The target was a histidine phosphatase family protein from Kouleothrix sp.

Target sequence: MTDRLILIRHSQSRPAPGLAPSHYPLTELGRRRCRALAARLAAYAPDLIVASDERKTRETAALTAAHMGLPHVVAPDLHEHRREQVGWLAQEQFDASVQAGFAQPDARVFGEETFNQARDRFAGGVRAALAQHAGHRIAIVTHGTVLALFIAQHAGVAAMPFWHSLGMPAIVVVALPGYRLLEVVEQVRE

Starting nanobody, numbered sequentially along the chain: QVQLQESGGGLVQTGGSLRLSCKASGRTSIVLTMAWSRQAPGKQREFVASIGIYQGDTYYSGSVKGRFTVSRDNAKETVYLQMNDLKPEDSAVYYCAAVKKVDEDGDLSKYDYWGRGTQVTVSS

In silico complex, binder last:
């Protein structure tokens, strides 16, 4: 019945020094981009939007679902690589930390889990969401690091360059079963 | 942003061979298919061959099947077109193209990135 899964990197969010990343809201531009995201998603005909349990993904899912007239739900284990307690990093430091994580995926180079732990958790969350919503074509709103790790595992892309290529929001479509990579929309723009 | 640079074009006699190369640069990790097309003067651009970057699957137009081979070297981010048994009707500007989705039908309208082209001239 369902022959593909749609994966979405959330729309543009506003990092803030006083908030953990899971609490970052969307920017005004990020909210506006959800209309464009909905228009682009129509071609794939999802019937349910599933979000990770973070503010930016819940906001992306809610706005996008409203534009599409679709239901949306939150599901566990679809959140970003846990970096909640790292504190504020300048952009260059953040990028270097993420690069080190991809280079050493079994080491806890920063944050509260290894990249391989995040990958395996996310893959489990995807399997659970597909099982929970069997018979539906779901679109999962999630995050850049876990998405890149997941796609690298199943499609043979190099994770770091793939991660760097994704904008906010981005769409990645995979075949079911097996998660063969079918299409990348690296940046949805207004 | 993906940039494509073709090379290897030139003048060759009927029955000869030529190998074209297309080097990709920029955001190449999101390219899923690369293809060759060609355009002779006064004619519409036509699909020649495509190859899936990660799966290696190939597709050929009927006019070149059995004579041309598309291949890839992902470490060099390069796709090749080996052209054998060349005919005067193969004379054209050959263009490399790339797209961020799989190609199962040779539809050139879906390709997002294009090279500048390389001239192939097959003489009698």
């Amino acid at each position: 019945m369902t022959d593909r899964l749609i994966l979405i990197r959330h729309s543009q969010s506003r990092p803030a020094p006083g908030l953990a990343p899971s609490h970052y809201p969307l920017t005004e531009l990020g909210r506006r981009r959800c209309r464009a995201l909905a228009a682009r998603l129509a071609a794939y005909a999802p019937d349910l939007i599933v979000a990770s349990d973070e503010r930016k993904t819940r906001e992306t899912a809610a706005l996008t679902a409203a534009h599409m007239g679709l239901p949306h739900v939150v599901a566990p284990d679809l959140h970003e690589h846990r970096r909640e307690q790292v504190g504020w990093l300048a952009q260059e430091q953040f990028d270097a930390s993420v690069q080190a994580g991809f280079a050493q995926p079994d080491a806890r180079v920063f944050g509260e889990e290894t990249f391989n732990q995040a990958r395996d958790r996310f893959a489990g969350g995807v399997r659970a969401a597909l099982a929970q919503h069997a018979g539906h074509r779901i679109a999962i709103v999630t995050h850049g690091t876990v998405l890149a790790l997941f796609i690298a595992q199943h499609a043979g892309v190099a994770a770091m360059p793939f991660w760097h290529s994704l904008g906010m929001p981005a769409i990645v479509v995979v075949a079911l079963p097996g998660y063969r990579l079918l299409e990348v929309v690296e940046q949805v723009r207004e | 942003q993906v940039q494509l640079q073709e090379s290897g074009g030139g003048l060759v006699q009927t029955g000869g061979s030529l190998r074209l190369s297309c080097k990709a640069s920029g955001r190449t990790s999101i390219v899923l298919t690369m293809a060759w097309s060609r355009q002779a003067p006064g004619k519409q651009r036509e699909f020649v061959a495509s190859i899936g970057i990660y799966q290696g699957d190939t597709y050929y137009s009927g006019s070149v099947k059995g004579r041309f081979t598309v291949s890839r070297d992902n470490a060099k981010e390069t796709v090749y077109l080996q052209m054998n048994d060349l005919k005067p009707e193969d004379s054209a500007v050959y263009y490399c193209a790339a797209v961020k989705k799989v190609d199962e039908d040779g539809d050139l309208s879906k390709y997002d990135y294009w090279g500048r082209g390389t001239q192939v001239t097959v003489s009698s």

Nothing was measured in a laboratory: every structure and effect described here is a computational prediction.

## Variant 1: K101V

The substitution K101V, in the binder's CDR3, was predicted to impair binding severely. K101 had rested against target E183, whereas the valine variant could not be placed reliably on the target. A long, positive side chain probably suited this acidic neighbour better than a short, nonpolar one.

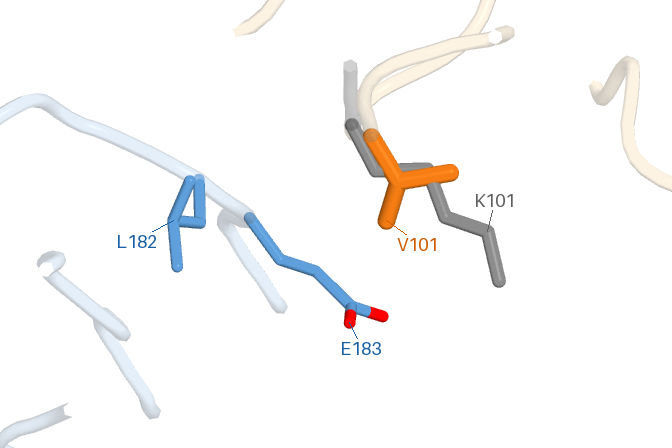
K101V overlaid on the earlier pose near target L182 and E183, with the old side chain gray, the new one orange and target residues blue. Throughout, dashed lines are the polar contacts of just the one model drawn; some don't hold up in repeat predictions, and the text doesn't count them.

## Variant 2: Q55S

In CDR2, Q55S left predicted binding essentially unchanged. Glutamine had reached target R180, while the shorter serine made no lasting contact, suggesting that this interaction contributed little. The starting sequence remained the working design.

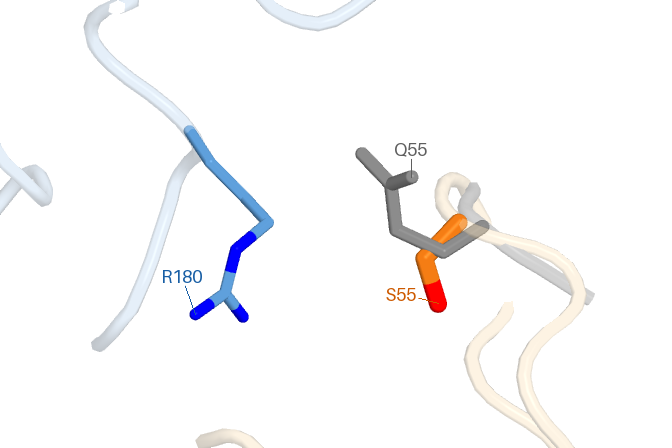
Q55S beside target R180.

## Variant 3: G52L

G52L, also in CDR2, was predicted to improve binding and entered the working design. Neither glycine nor leucine touched the target consistently, and binder R27 stopped packing against target S165, so the contacts did not explain the gain. Leucine may have restricted the loop's flexibility.

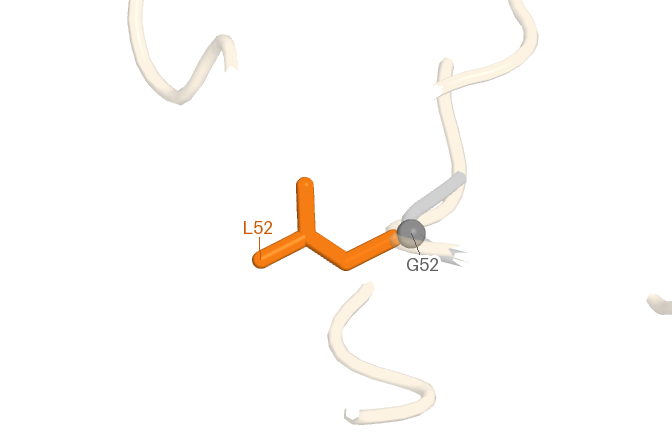
G52L, with no target residue near enough to be drawn.

## Variant 4: Y54W/K101L

Combining Y54W in CDR2 with K101L in CDR3 greatly impaired predicted binding. Y54 had lain against the target loop at G156 and V157, and K101 against E183, but no dependable binding mode remained. Losing the lysine again was a plausible cause, although the bulkier tryptophan could also have contributed.

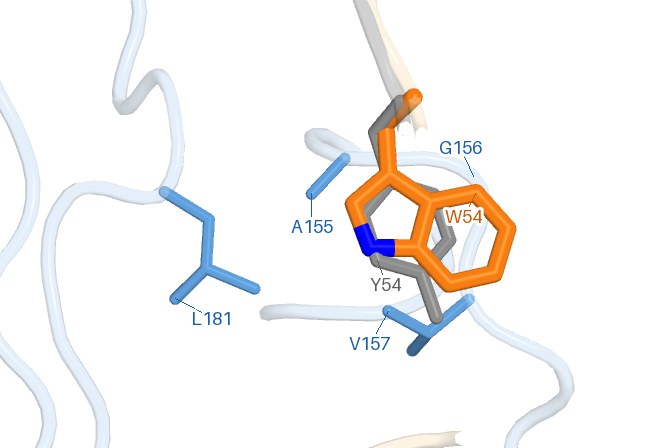
Y54W overlaid on the earlier pose near target A155, G156, V157 and L181.

## Variant 5: L32I/Y54L

L32I in CDR1, together with Y54L, was predicted to impair binding sharply. Binder L32 had packed along the target strand at L181, L182 and E183, and Y54 against the G156–V157 loop. The variant's position on the target was uncertain, and the effect of altered branching at 32 could not be separated from that of losing the ring at 54.

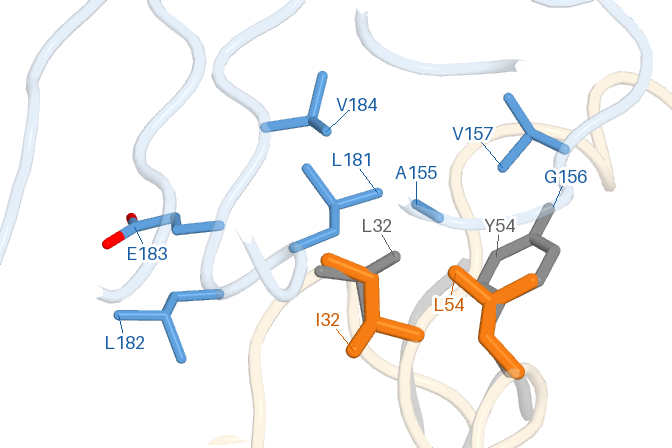
L32I/Y54L with target A155 to V157 and L181 to V184.

## Variant 6: I30T/D112E

With I30T in CDR1 and D112E in CDR3, predicted binding improved, and both were carried forward. Threonine preserved isoleucine's packing against target F162, V184 and E186 while adding a hydrogen bond to E186. Binder S29 also gained a hydrogen bond to target S165.

Threonine's methyl and hydroxyl groups seemed well matched to this partly nonpolar, partly charged patch. Position 112 had no persistent target contact before or after, but an indirect contribution could not be excluded.

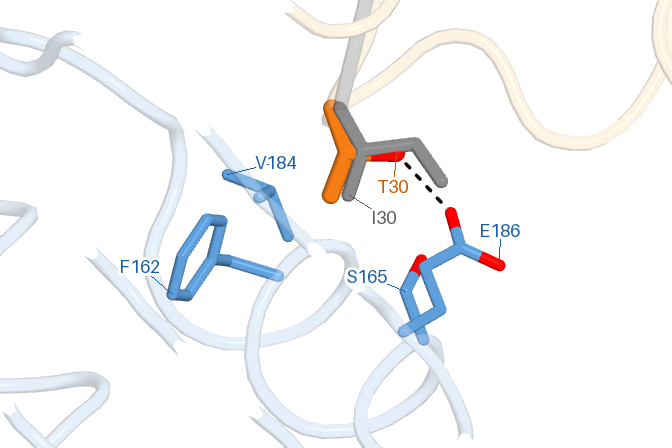
I30T among target F162, S165, V184 and E186.

## Variant 7: L32Q/K100R

Pairing L32Q with K100R in CDR3 was predicted to impair binding heavily. L32 had covered the target strand around L181, while K100 had formed a backbone hydrogen bond with target V184 and a salt bridge with E186. The variant gave no trustworthy complex. Since arginine conserved the charge, the polar glutamine beside the target's leucines was the likelier cause.

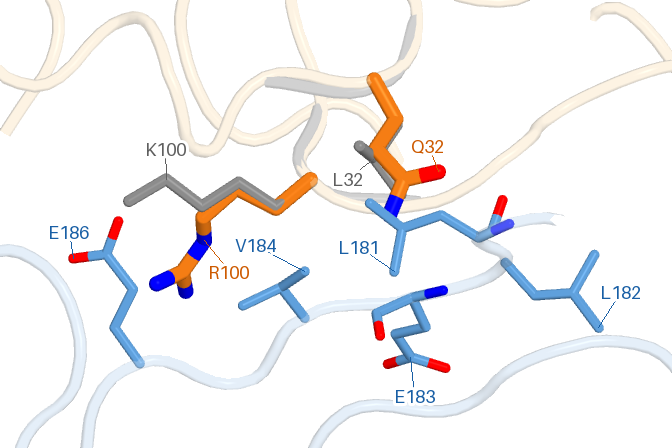
L32Q/K100R overlaid on the earlier pose near target L181 to V184 and E186.

## Variant 8: S29A/K100R

S29A in CDR1, combined with K100R, was predicted to improve binding, and both joined the working design. Alanine stayed against target P161 but gave up serine's hydrogen bonds to the P161 backbone and S165. Arginine retained lysine's backbone bond with target V184 and salt bridge with E186, and binder K101 gained a salt bridge with target E183.

Neither substitution could be credited alone. The tolerance of arginine here did, however, point further toward L32Q as the problem in variant 7.

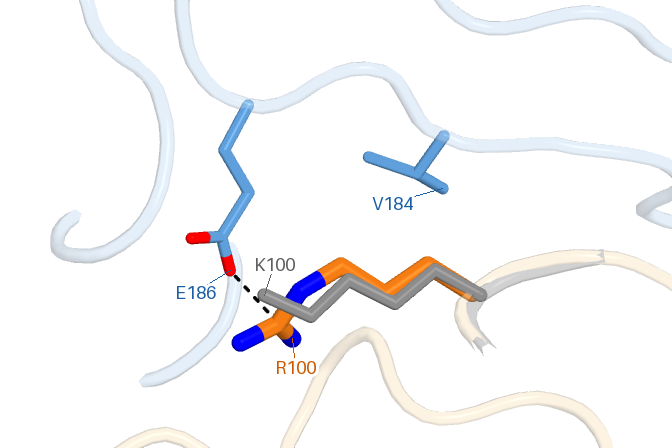
K100R beside target V184 and E186.

## Variant 9: R100Y

On its own, R100Y strongly impaired predicted binding. Tyrosine kept the backbone hydrogen bond with target V184 and still lay against E186, but the salt bridge disappeared. This suggested that position 100 needed a positive charge, for which packing alone could not compensate.

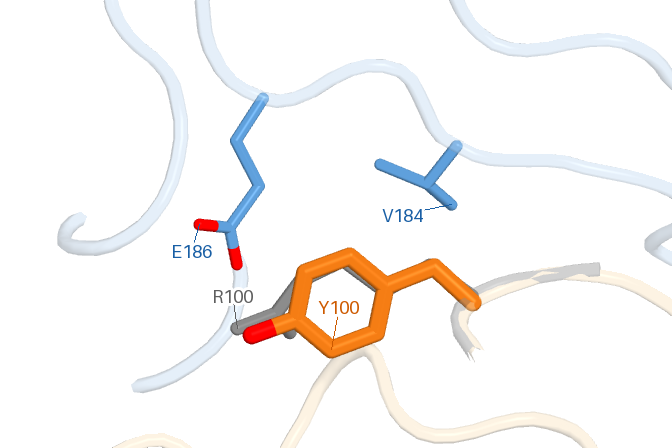
R100Y beside target V184 and E186.

## Variant 10: L32F/R100T

A large impairment of binding was predicted for L32F/R100T, and the nanobody had no well-defined placement. Threonine could not reproduce R100's salt bridge with target E186, and phenylalanine may have crowded the L181–E183 strand where leucine had fitted. Either change could have been responsible.

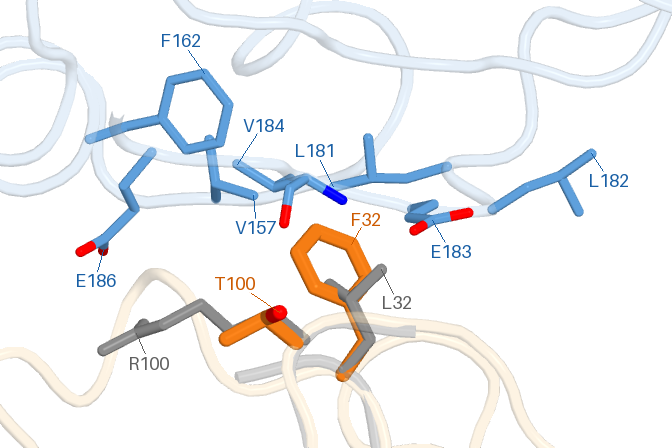
L32F/R100T overlaid on the earlier pose near target V157, F162, L181 to V184 and E186.

## Variant 11: T30K/Q55D

The charged pair T30K/Q55D was predicted to impair binding severely. T30 had sat against target F162, V184 and E186, and Q55 against R180. Although each new charge had an opposite charge nearby, no reliable interface emerged. Given the earlier tolerance of Q55S, a poor fit of the long lysine seemed more likely, though aspartate was never tested alone.

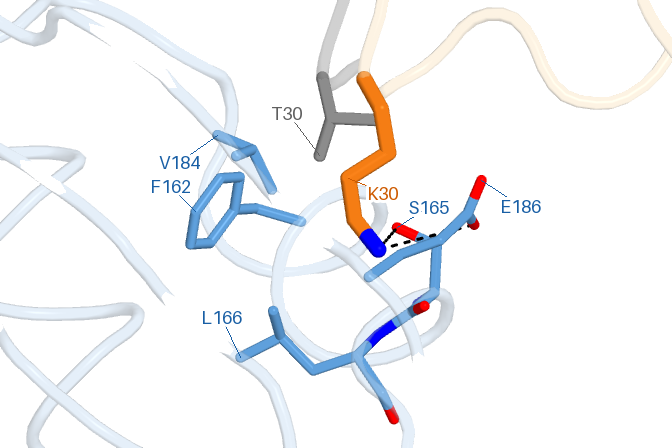
T30K among target F162, S165, L166, V184 and E186.

## Variant 12: L32I/R100K

L32I/R100K made little difference to predicted binding and was not adopted. Isoleucine contacted target L181 and E183 but no longer L182, while lysine maintained arginine's interactions with V184 and E186. Either positive residue therefore appeared acceptable at 100. The tolerance of isoleucine also cast suspicion on Y54L in variant 5, although the surrounding sequence had since changed.

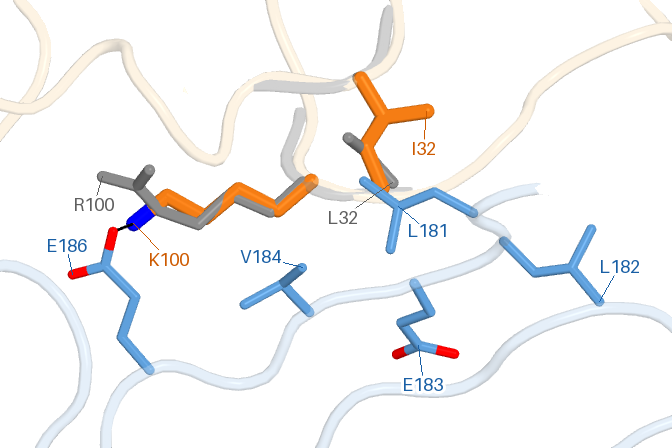
L32I/R100K with target L181 to V184 and E186.

## Variant 13: Y54Q

The single substitution Y54Q was predicted to impair binding. Where tyrosine had packed against target G156 and V157, glutamine only grazed these residues and A155. Glycine leaves the backbone exposed, and a flat ring probably covered that surface better than a flexible, polar side chain.

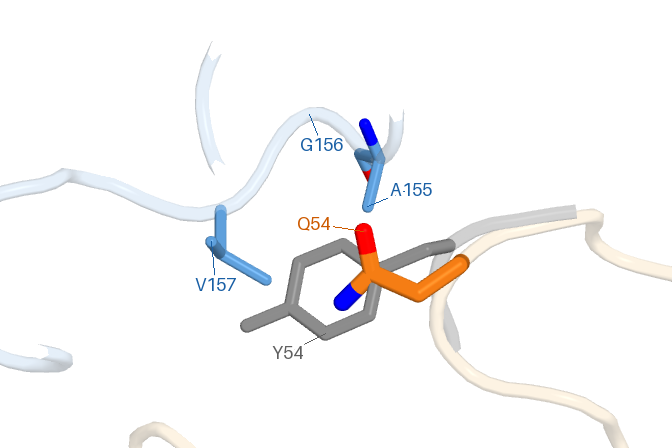
Y54Q beside target A155, G156 and V157.

## Variant 14: T30K/Y54V

When T30K was combined with Y54V, predicted binding was greatly impaired, and the variant's contacts could not be assigned with confidence. The pair removed both the hydroxyl that had bonded to target E186 and the ring that had covered G156 and V157. Earlier variants made both losses plausible causes.

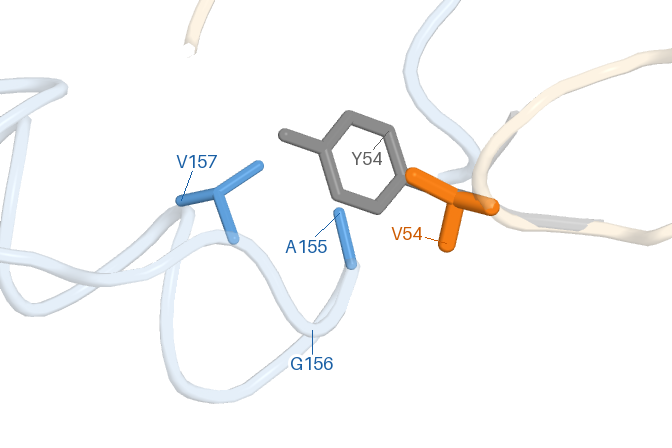
Y54V overlaid on the earlier pose near target A155, G156 and V157.

## Variant 15: Y54F

Y54F was predicted to leave binding about the same, so the working design kept tyrosine. Phenylalanine made the same contacts with target G156 and V157. Together with Y54Q, this implied that the aromatic ring mattered and its hydroxyl was dispensable.

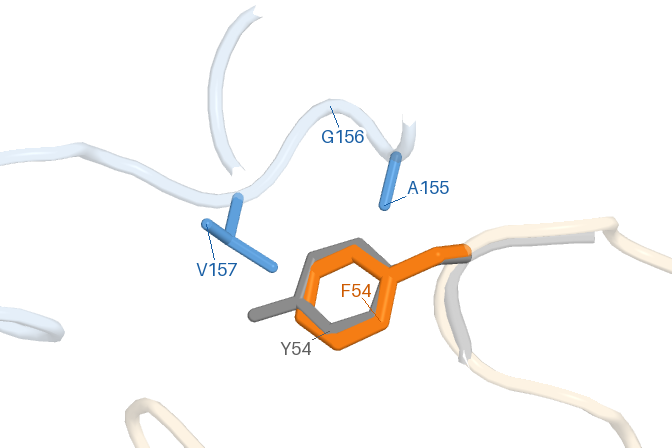
Y54F beside target A155, G156 and V157.

## Variant 16: R27Y/T30W

In CDR1, R27Y/T30W was predicted to impair binding drastically. In the working design, R27 now formed a salt bridge with target E186, which also accepted T30's hydrogen bond. The variant found no convincing orientation. Tyrosine removed a positive charge, and tryptophan was probably too large beside target F162 and V184, but their effects were not separated.

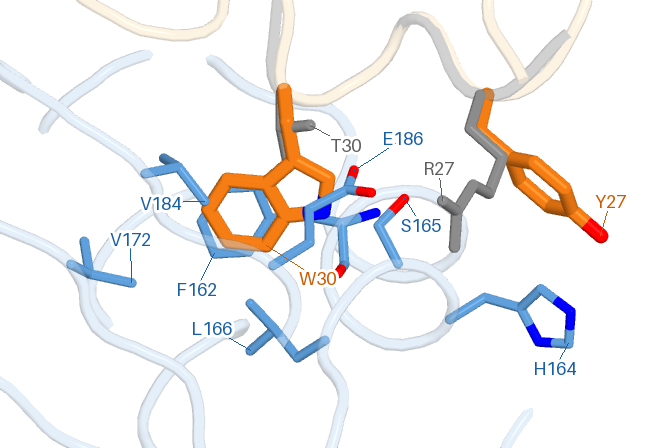
R27Y/T30W overlaid on the earlier pose near target residues including F162, S165, V184 and E186.

## The final design and the target's preferences

The best design was variant 8, carrying S29A/I30T/G52L/K100R/D112E. Its predicted binding was far better than that of the starting nanobody, and its interface was modelled with confidence.

Final sequence: QVQLQESGGGLVQTGGSLRLSCKASGRTATVLTMAWSRQAPGKQREFVASILIYQGDTYYSGSVKGRFTVSRDNAKETVYLQMNDLKPEDSAVYYCAAVRKVDEDGDLSKYEYWGRGTQVTVSS

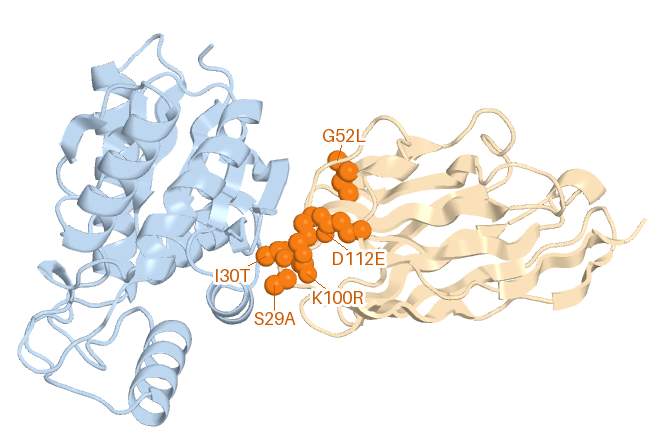
The final complex, with the target pale blue, the binder pale orange and side chains that differ from the start as orange spheres.

The predictions favored a binder whose CDR3 backbone paired with the target strand, through hydrogen bonds from R100 to target V184 and from V102 to target L182. Complementary charges surrounded this pairing: arginine or lysine at 100, along with R27, faced target E186, K101 faced E183, and E104 faced R180.

Elsewhere, the predictions favored threonine at 30 for the target's F162, V184 and E186 patch, leucine or possibly isoleucine at 32 against the strand, and tyrosine or phenylalanine at 54 over G156 and V157. Alanine sufficed at 29 against target P161, leucine at 52 helped without steady contact, and the contact from 55 appeared optional.

The clearest changes to avoid were losing the positive side chain at 100 or 101 and losing the ring at 54. Lysine or tryptophan at 30, glutamine or phenylalanine at 32, and tryptophan at 54 also looked unfavorable, although that evidence came only from paired substitutions.